Designing a minibinder for an actinomycete glyoxalase/bleomycin resistance protein/dioxygenase

How can a small helical protein match a surface where positive charges, negative charges and exposed hydrophobic groups lie close together? That is the problem posed by this site, made mostly of loops, on a glyoxalase/bleomycin resistance protein/dioxygenase from Actinomycetes. The structures and effects described here come from a computational model and, though plausible, have not been verified by experiment.

Target sequence: MTTLKRISLGVRDDRRAGEFWRQALGYVRRPPRFEGDDWIVLEPRAGEPGAAIAMDVSESPVQEFPRVHFDLDAGDRDLDEEVERLMALGARRVDWPHYPDPPPRGGLPYVVLADPEGNRFCVEGHRSGDGSHRAGTVGRETGSREPSDGS

Starting binder, 78 residues: SRERERRLAEIAALKARFDAATEDEARLAVVSELNDLVNASPESKKVAEEVLKYVLIKLKEIKFSPPVKNAANNVLDQ

Structure prediction before any mutation:
Amino acid sequence: MTTLKRISLGVRDDRRAGEFWRQALGYVRRPPRFEGDDWIVLEPRAGEPGAAIAMDVSESPVQEFPRVHFDLDAGDRDLDEEVERLMALGARRVDWPHYPDPPPRGGLPYVVLADPEGNRFCVEGHRSGDGSHRAGTVGRETGSREPSDGS
Amino acid sequence: SRERERRLAEIAALKARFDAATEDEARLAVVSELNDLVNASPESKKVAEEVLKYVLIKLKEIKFSPPVKNAANNVLDQ
Repeated sequence: MTTLKRISLGVRDDRRAGEFWRQALGYVRRPPRFEGDDWIVLEPRAGEPGAAIAMDVSESPVQEFPRVHFDLDAGDRDLDEEVERLMALGARRVDWPHYPDPPPRGGLPYVVLADPEGNRFCVEGHRSGDGSHRAGTVGRETGSREPSDGS
Repeated sequence: SRERERRLAEIAALKARFDAATEDEARLAVVSELNDLVNASPESKKVAEEVLKYVLIKLKEIKFSPPVKNAANNVLDQ
């Protein structure tokens, strides 16, 4: 049967988008296939999971509500720290009207970001200070107006 | 050597067809034929890959069209 070989991400600026996603995912750029090959394809590090991602130049407009998006896993890292790292790389917070309130039982929290191209994606993960630590440090409200992304 | 000469002539003919194309539809038709060659035999694959590399370099020099470049990249990457 077929397998998912590669995801083609439509971008206007393939160098900028490629550098963002390379650093965001810890991917490596595939070596040129021939002298002069400028196609940017990002791959997981050897032995690590994930699909390759190609930066395909496109003139199509960015979708505000994309039918397909990436879900990134913060893993063992704190979600808010990972969001701050991604924003330092060039991601931006988005006004996302569909965050659950109250949060669902058994699900991970998530944050919606846009890459430098405006392509939207999600980051899922745990918050190490969730609950008592955040209440003692920040005093933040838990409402629908939380931009959990740390902007 | 005669086999090599046929291969070189076929490469040259395909390059000339791509160069003669002035519209994306005709360029995509050439890339589609290269895809058929990639999948037909090891010998025709060598021909197609050489022409695909030429196409990807040529696209830097002429009016760029993302669909033609994307198709050529995907065919070469099979």

Each design is made from the best one so far, called the reference, and compared with it. Mutated residues always belong to the binder, and their contact partners to the target.

1. What happens on mutating Lys69 to Asn and Asn73 to Glu? Both lie in helix 4, where Lys69 forms a salt bridge with Asp38, and Asn73 hydrogen-bonds to Arg33 and rests against Trp39. Result: The pair is expected to reduce affinity greatly, and no reliable complex emerges. Losing the salt bridge and disturbing the hydrogen bonds may both contribute.

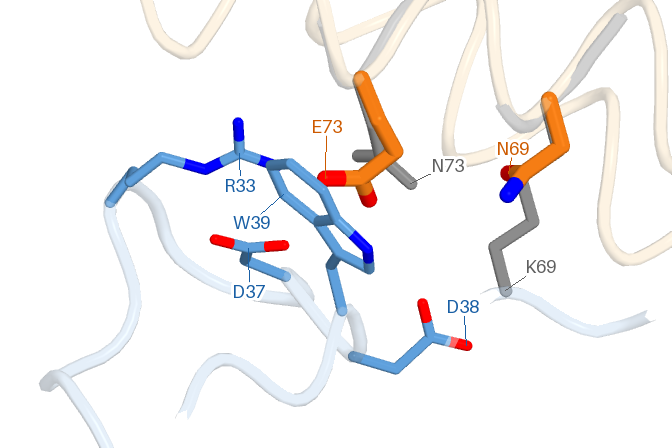
Lys69 to Asn and Asn73 to Glu, overlaid on the reference pose, with old side chains gray, new ones orange, and target Arg33, Asp38 and Trp39 blue. Dashes in these pictures mark polar contacts in a single prediction; the discussion ignores those that don't recur across predictions.

2. What about Lys69 to Arg and Asn73 to Ile, at the same contacts with Asp38, Arg33 and Trp39? Result: This design comes out far behind in the prediction, with its placement uncertain. Arginine keeps the charge but changes its geometry, and isoleucine's side chain cannot hydrogen-bond, so either could be responsible.

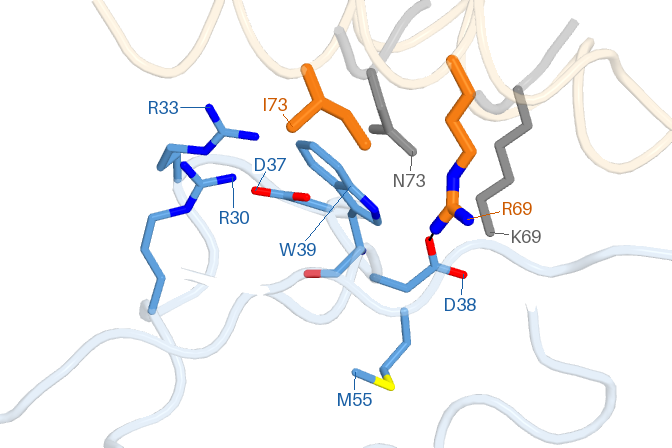
Lys69 to Arg and Asn73 to Ile, near target Arg33, Asp38 and Trp39.

3. How do Leu56 to Ala and Asp77 to Glu fare? Leu56, in helix 3, touches Phe34. Asp77, in helix 4, forms salt bridges with Arg6, Arg30 and Arg33, makes a backbone hydrogen bond to Lys5 and contacts Trp39. Result: The predicted effect is strongly negative, leaving no dependable binding mode. Alanine probably covers less of Phe34, and glutamate may be too long for the arginine cluster.

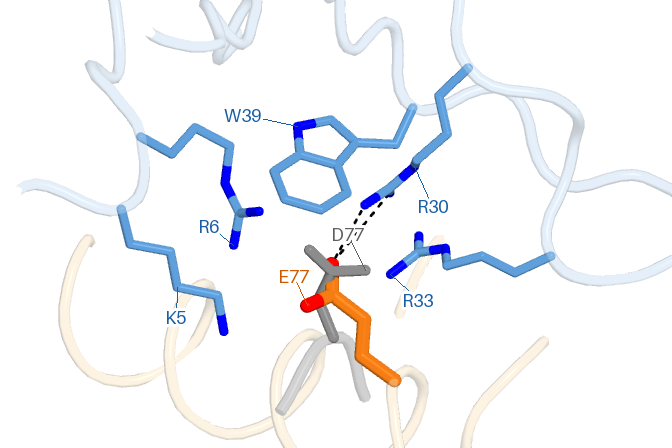
Asp77 to Glu, among target Arg6, Arg30 and Arg33.

4. What follows from Leu76 to Phe and Asp77 to Phe? In helix 4, Leu76 lies against Arg33 and Phe34, while Asp77 engages the arginines. Result: The mutations are predicted to impair binding severely, and the model cannot place the binder with confidence. Depriving the arginines of their counter-charge is a plausible cause.

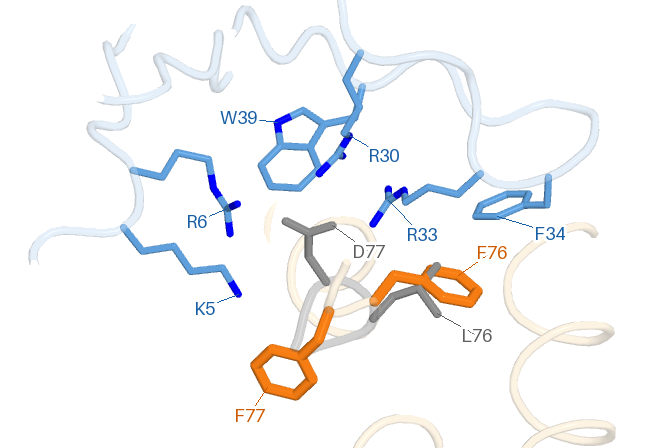
Leu76 to Phe and Asp77 to Phe, beside the target's arginines and Phe34.

5. And if Leu76 to Phe, beside Arg33 and Phe34, comes with Lys60 to Thr? Lys60 reaches from helix 3 to hydrogen-bond with the Gly36 backbone. Result: The prediction puts this design far behind. Phe76 keeps leucine's partners, but Thr60 loses the hydrogen bond and only grazes Asp38. Binder Ile57 also loses Gly36, and binder Asp77 its bond to Lys5, suggesting a wider loosening.

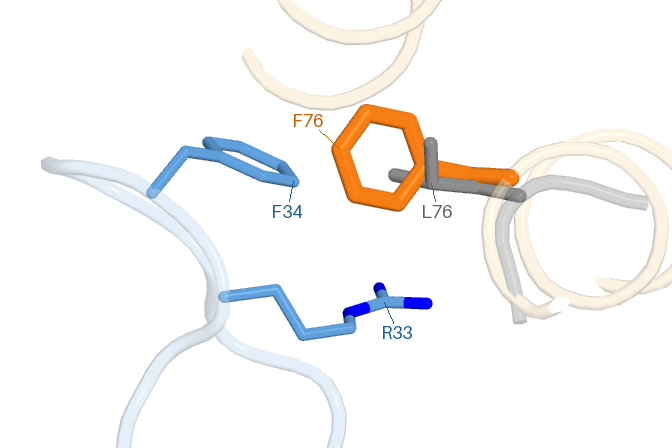
Leu76 to Phe, with target Arg33 and Phe34.

6. What do Phe64 to Lys and Pro66 to Tyr do? Phe64, in a loop, and Pro66, early in helix 4, both touch Val57 on a target strand. Result: They are expected to enhance affinity, and this design becomes the reference. Lys64 forms a salt bridge with Glu59, Tyr66 lies against Val57 and Glu59, and binder Lys60 gains contact with Asp38. Together the mutations seem to add a charge pair while keeping Val57 covered.

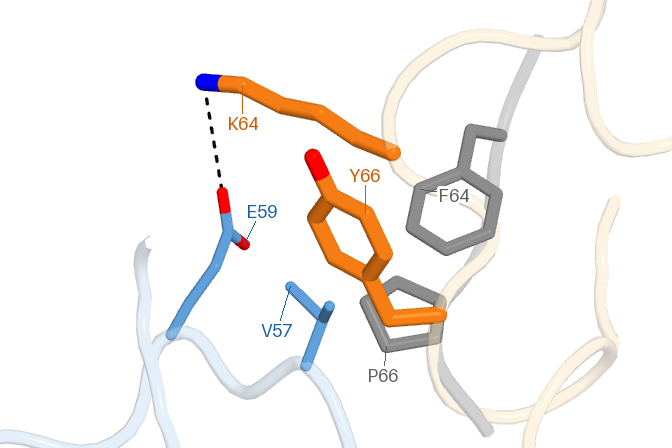
Phe64 to Lys and Pro66 to Tyr, with target Val57 and Glu59.

7. How does the new reference respond to Leu56 to Ala and Tyr66 to Met? Leu56 contacts Phe34, and Tyr66 contacts Val57 and Glu59. Result: The predicted effect is large and negative, with no trustworthy pose. Both mutations plausibly weaken packing, one by shortening a side chain and the other by removing a flat ring.

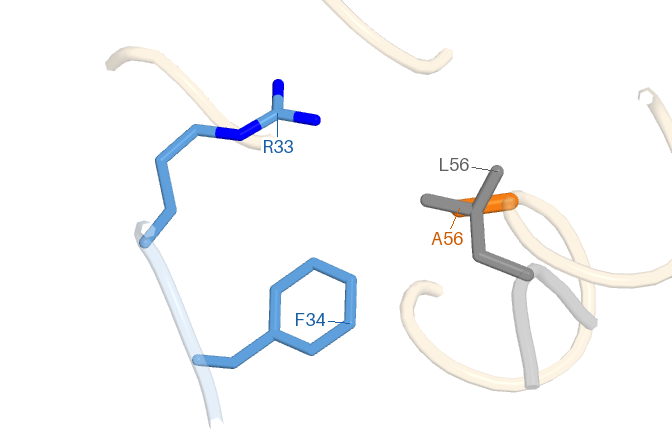
Leu56 to Ala, near target Arg33 and Phe34.

8. What if Asn73 to Asp and Leu76 to Glu bring acids near Arg33? Asn73 hydrogen-bonds to that arginine and touches Trp39, while Leu76 meets Arg33 and Phe34. Result: The pair is expected to reduce affinity sharply, and the binder's position becomes uncertain. Despite the nearby positive charge, burying carboxylates beside aromatic rings may cost too much in lost hydration.

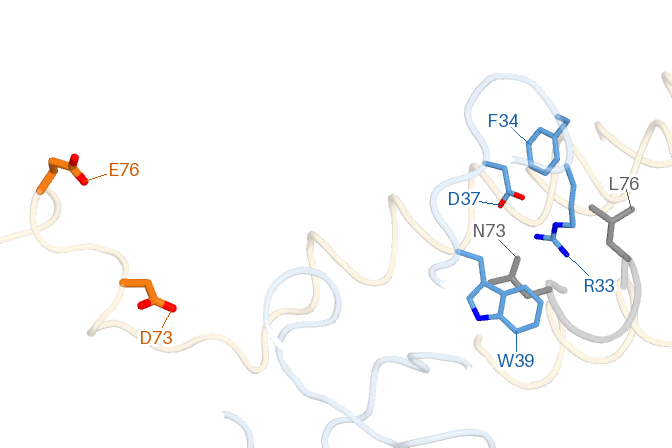
Asn73 to Asp and Leu76 to Glu, overlaid on the reference pose by target Arg33, Phe34 and Trp39.

9. What comes of Ala12 to Gly and Asn74 to Lys? Ala12, in helix 1, has no lasting target contact, and Asn74, in helix 4, hydrogen-bonds to Arg6. Result: Predicted binding is essentially unchanged, so the reference stays. Gly12 likewise lacks a steady partner, and Lys74 swaps the Arg6 bond for a salt bridge with Asp56, perhaps an even trade.

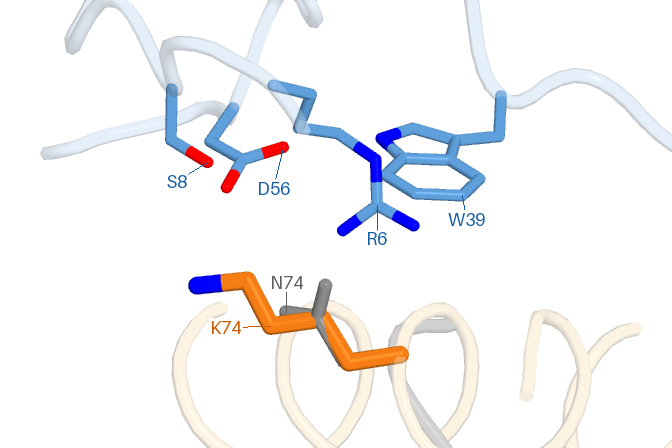
Asn74 to Lys, with target Arg6, Ser8 and Asp56.

10. How do Asn70 to Lys and Asp77 to Ile compare with the reference? Asn70, in helix 4, touches Asp56 and hydrogen-bonds to the Val57 backbone, while Asp77 pairs with the arginines. Result: They come out far behind in the prediction, without a convincing complex. Isoleucine cannot form aspartate's salt bridges, and lysine may fit poorly where asparagine meets the backbone.

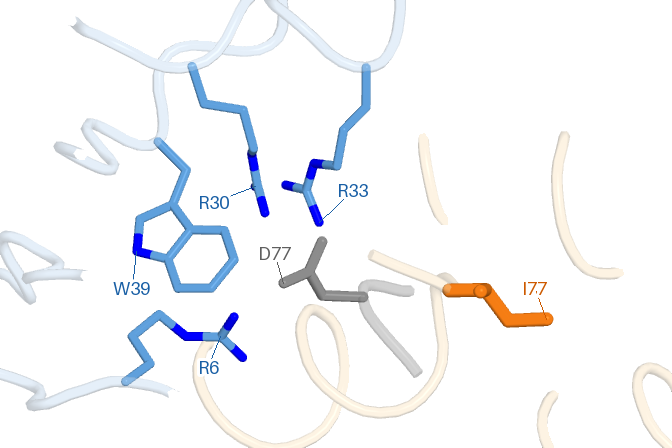
Asp77 to Ile, with target Arg6, Arg30, Arg33 and Trp39.

11. What is the effect of Lys69 to Leu and Asp77 to Glu? The original residues pair with Asp38 and the arginine cluster, respectively. Result: The combination is predicted to impair binding greatly, and no clear pose is found. Leucine removes a charge pair, and glutamate may put its charge in the wrong place.

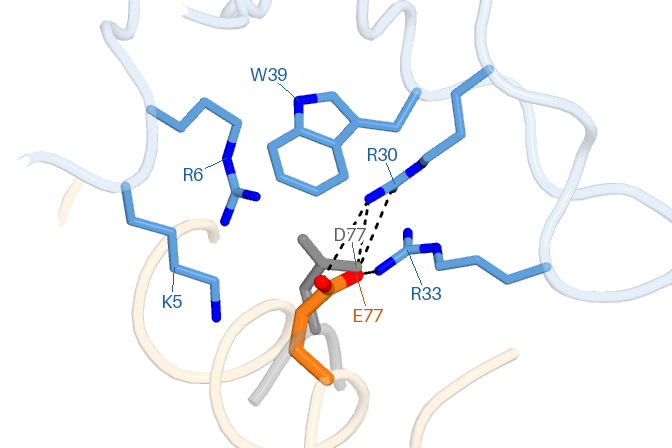
Asp77 to Glu, beside target Lys5, Arg6, Arg30 and Arg33.

12. What about Lys53 to Trp with Lys69 to Arg? Lys53, in helix 3, rests on Phe34, and Lys69 pairs with Asp38. Result: The predicted effect is strongly negative. Trp53 still meets Phe34, but Arg69 has no steady partner. Binder Ile57 loses Gly36, and binder Lys64 loses its salt bridge to Glu59. The bulkier side chains may shift the binder out of register.

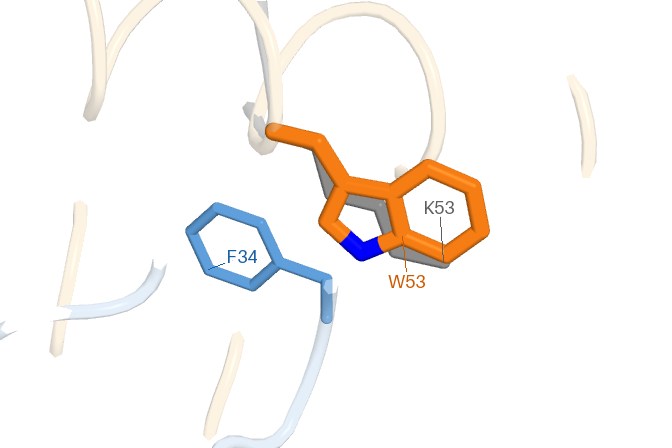
Lys53 to Trp, next to target Phe34.

13. What happens with Ile57 to Tyr and Lys69 to Tyr? Ile57, in helix 3, sits against Phe34 and Gly36, while Lys69 bridges to Asp38. Result: These mutations are expected to reduce affinity substantially, leaving the binding mode unresolved. Tyr69 lacks the charge that suits Asp38, and Tyr57 may crowd the target loop.

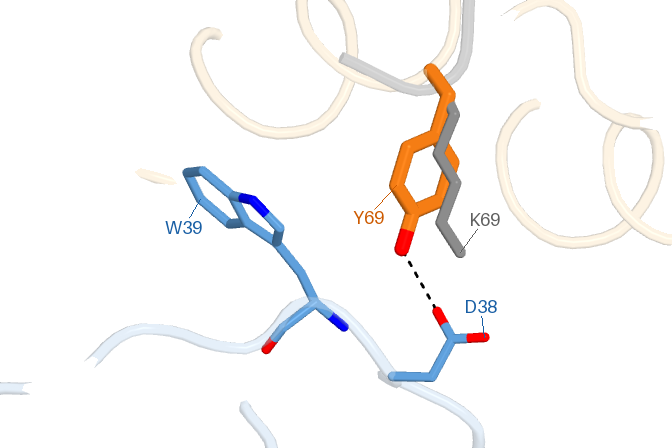
Lys69 to Tyr, near target Asp38 and Trp39.

14. How does helix 3 take Leu56 to Val and Ile57 to Lys? Both original residues touch Phe34, and Ile57 also meets Gly36. Result: In the prediction, the design falls far behind. Both new side chains reach Phe34, but the Gly36 contact disappears and binder Leu76 parts from Arg33. The hydrophobic fit around this loop is probably less snug.

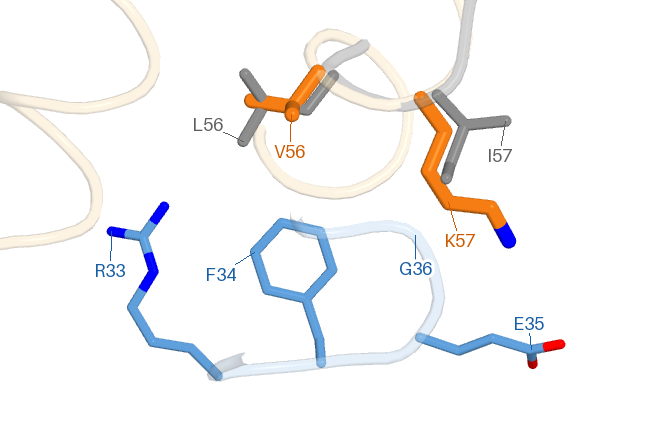
Leu56 to Val and Ile57 to Lys, along target residues Arg33 through Gly36.

15. What do Ile57 to Gln and Asp77 to Ile bring? Ile57 contacts Phe34 and Gly36, and Asp77 faces the arginines. Result: They are predicted to impair binding severely, with no reliable placement. A polar group at a hydrophobic contact and a hydrophobic group among charges are both likely mismatches.

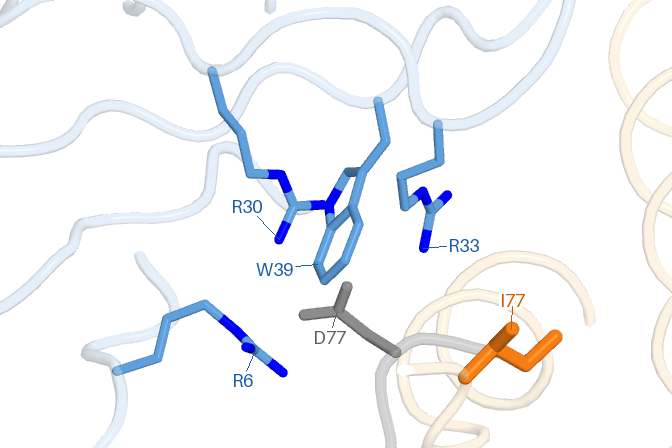
Asp77 to Ile, overlaid on the reference pose by target Arg6, Arg30 and Arg33.

16. What if Glu10 to Arg accompanies Asn74 to Lys? Glu10, in helix 1, has no steady target partner, and Asn74 hydrogen-bonds to Arg6. Result: The design comes out about level in the prediction and is not carried forward. Arg10 makes no lasting contact, and Lys74 only brushes Arg6, Ser8 and Asp56, suggesting that the asparagine's bond is dispensable.

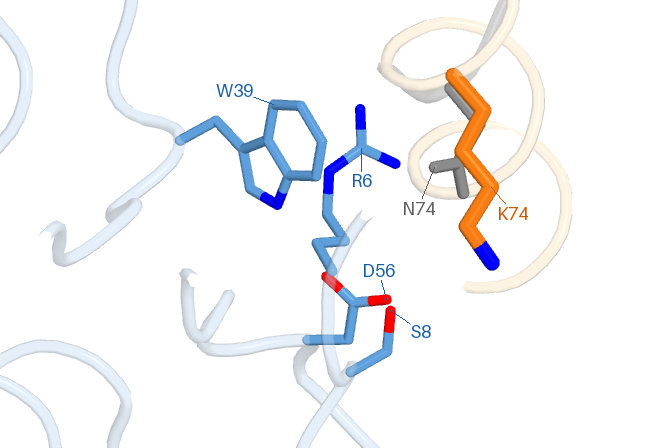
Asn74 to Lys, near target Arg6, Ser8 and Asp56.

17. How do Lys53 to Tyr and Asp77 to Lys fare? Lys53 lies on Phe34, and Asp77 bridges to Arg6, Arg30 and Arg33. Result: The predicted effect is heavily negative, and the model settles on no clear complex. Repulsion between Lys77 and the arginines is a likely cause, though Tyr53 may contribute.

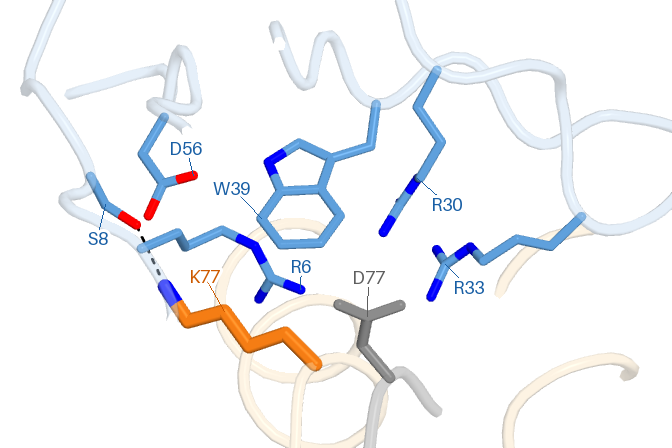
Asp77 to Lys, with target Arg6, Arg30 and Arg33.

18. What follows from Pro67 to Lys with Asn74 to Lys? Pro67, in helix 4, has no stable target contact, while Asn74 hydrogen-bonds to Arg6. Result: The pair is predicted to improve binding, and this design becomes the reference. Lys74 forms a salt bridge with Asp56 and a hydrogen bond to Ser8, while Lys67 has no steady partner. Since the other Lys74 designs come out level, replacing the proline may help position the helix, but the contacts do not establish how.

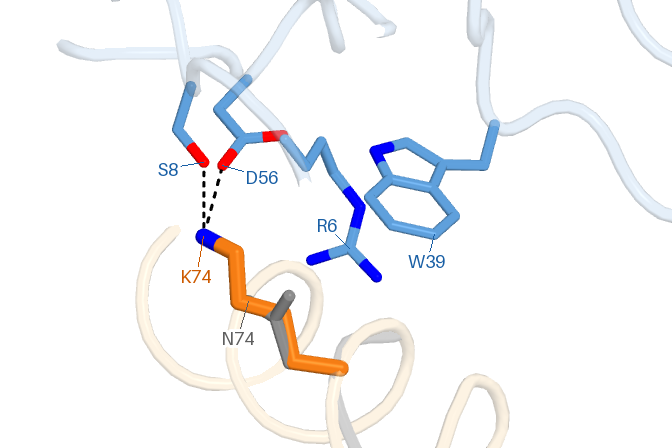
Asn74 to Lys, with target Arg6, Ser8, Trp39 and Asp56.

Design 18 is the best overall and comes out far ahead of the start in the prediction, with a confidently modelled interface. It carries Phe64 to Lys, Pro66 to Tyr, Pro67 to Lys and Asn74 to Lys.

Final binder: SRERERRLAEIAALKARFDAATEDEARLAVVSELNDLVNASPESKKVAEEVLKYVLIKLKEIKKSYKVKNAANKVLDQ

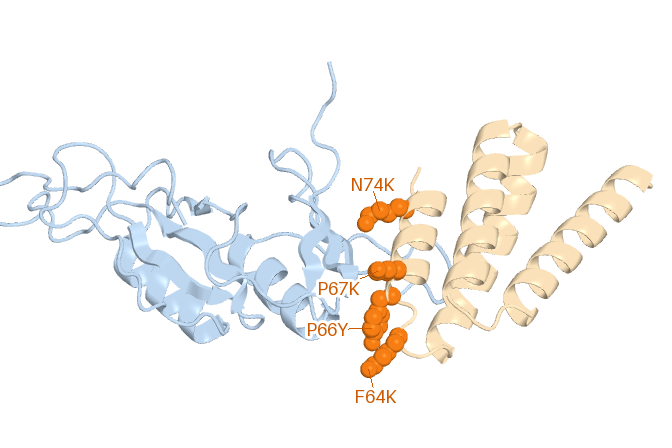
The final complex, with the target pale blue, the binder pale orange and side chains that differ from the start as orange spheres.

What does this target want from a binder? The predictions favor charges matched locally: Asp77 against the target's Arg6, Arg30 and Arg33, and Lys64, Lys69 and Lys74 against its Glu59, Asp38 and Asp56, respectively. They favor aliphatic packing around target Phe34, supplied by Leu56, Ile57, Leu76 and the side chain of Lys53, with the ring of Tyr66 against target Val57 and Glu59. Hydrogen bonds from Lys60, Asn70 and Asn73 to the target's Gly36, Val57 and Arg33 complete the fit.

Because the mutations come in pairs, individual roles remain inferences. Still, every design that replaces binder Asp77 or Lys69 is predicted to bind far worse, even when the charge is kept, as is every design that replaces Asn73. The predictions also argue against shrinking, enlarging or adding polarity to the hydrophobic side chains around target Phe34. Side-chain length and shape appear to matter here along with charge.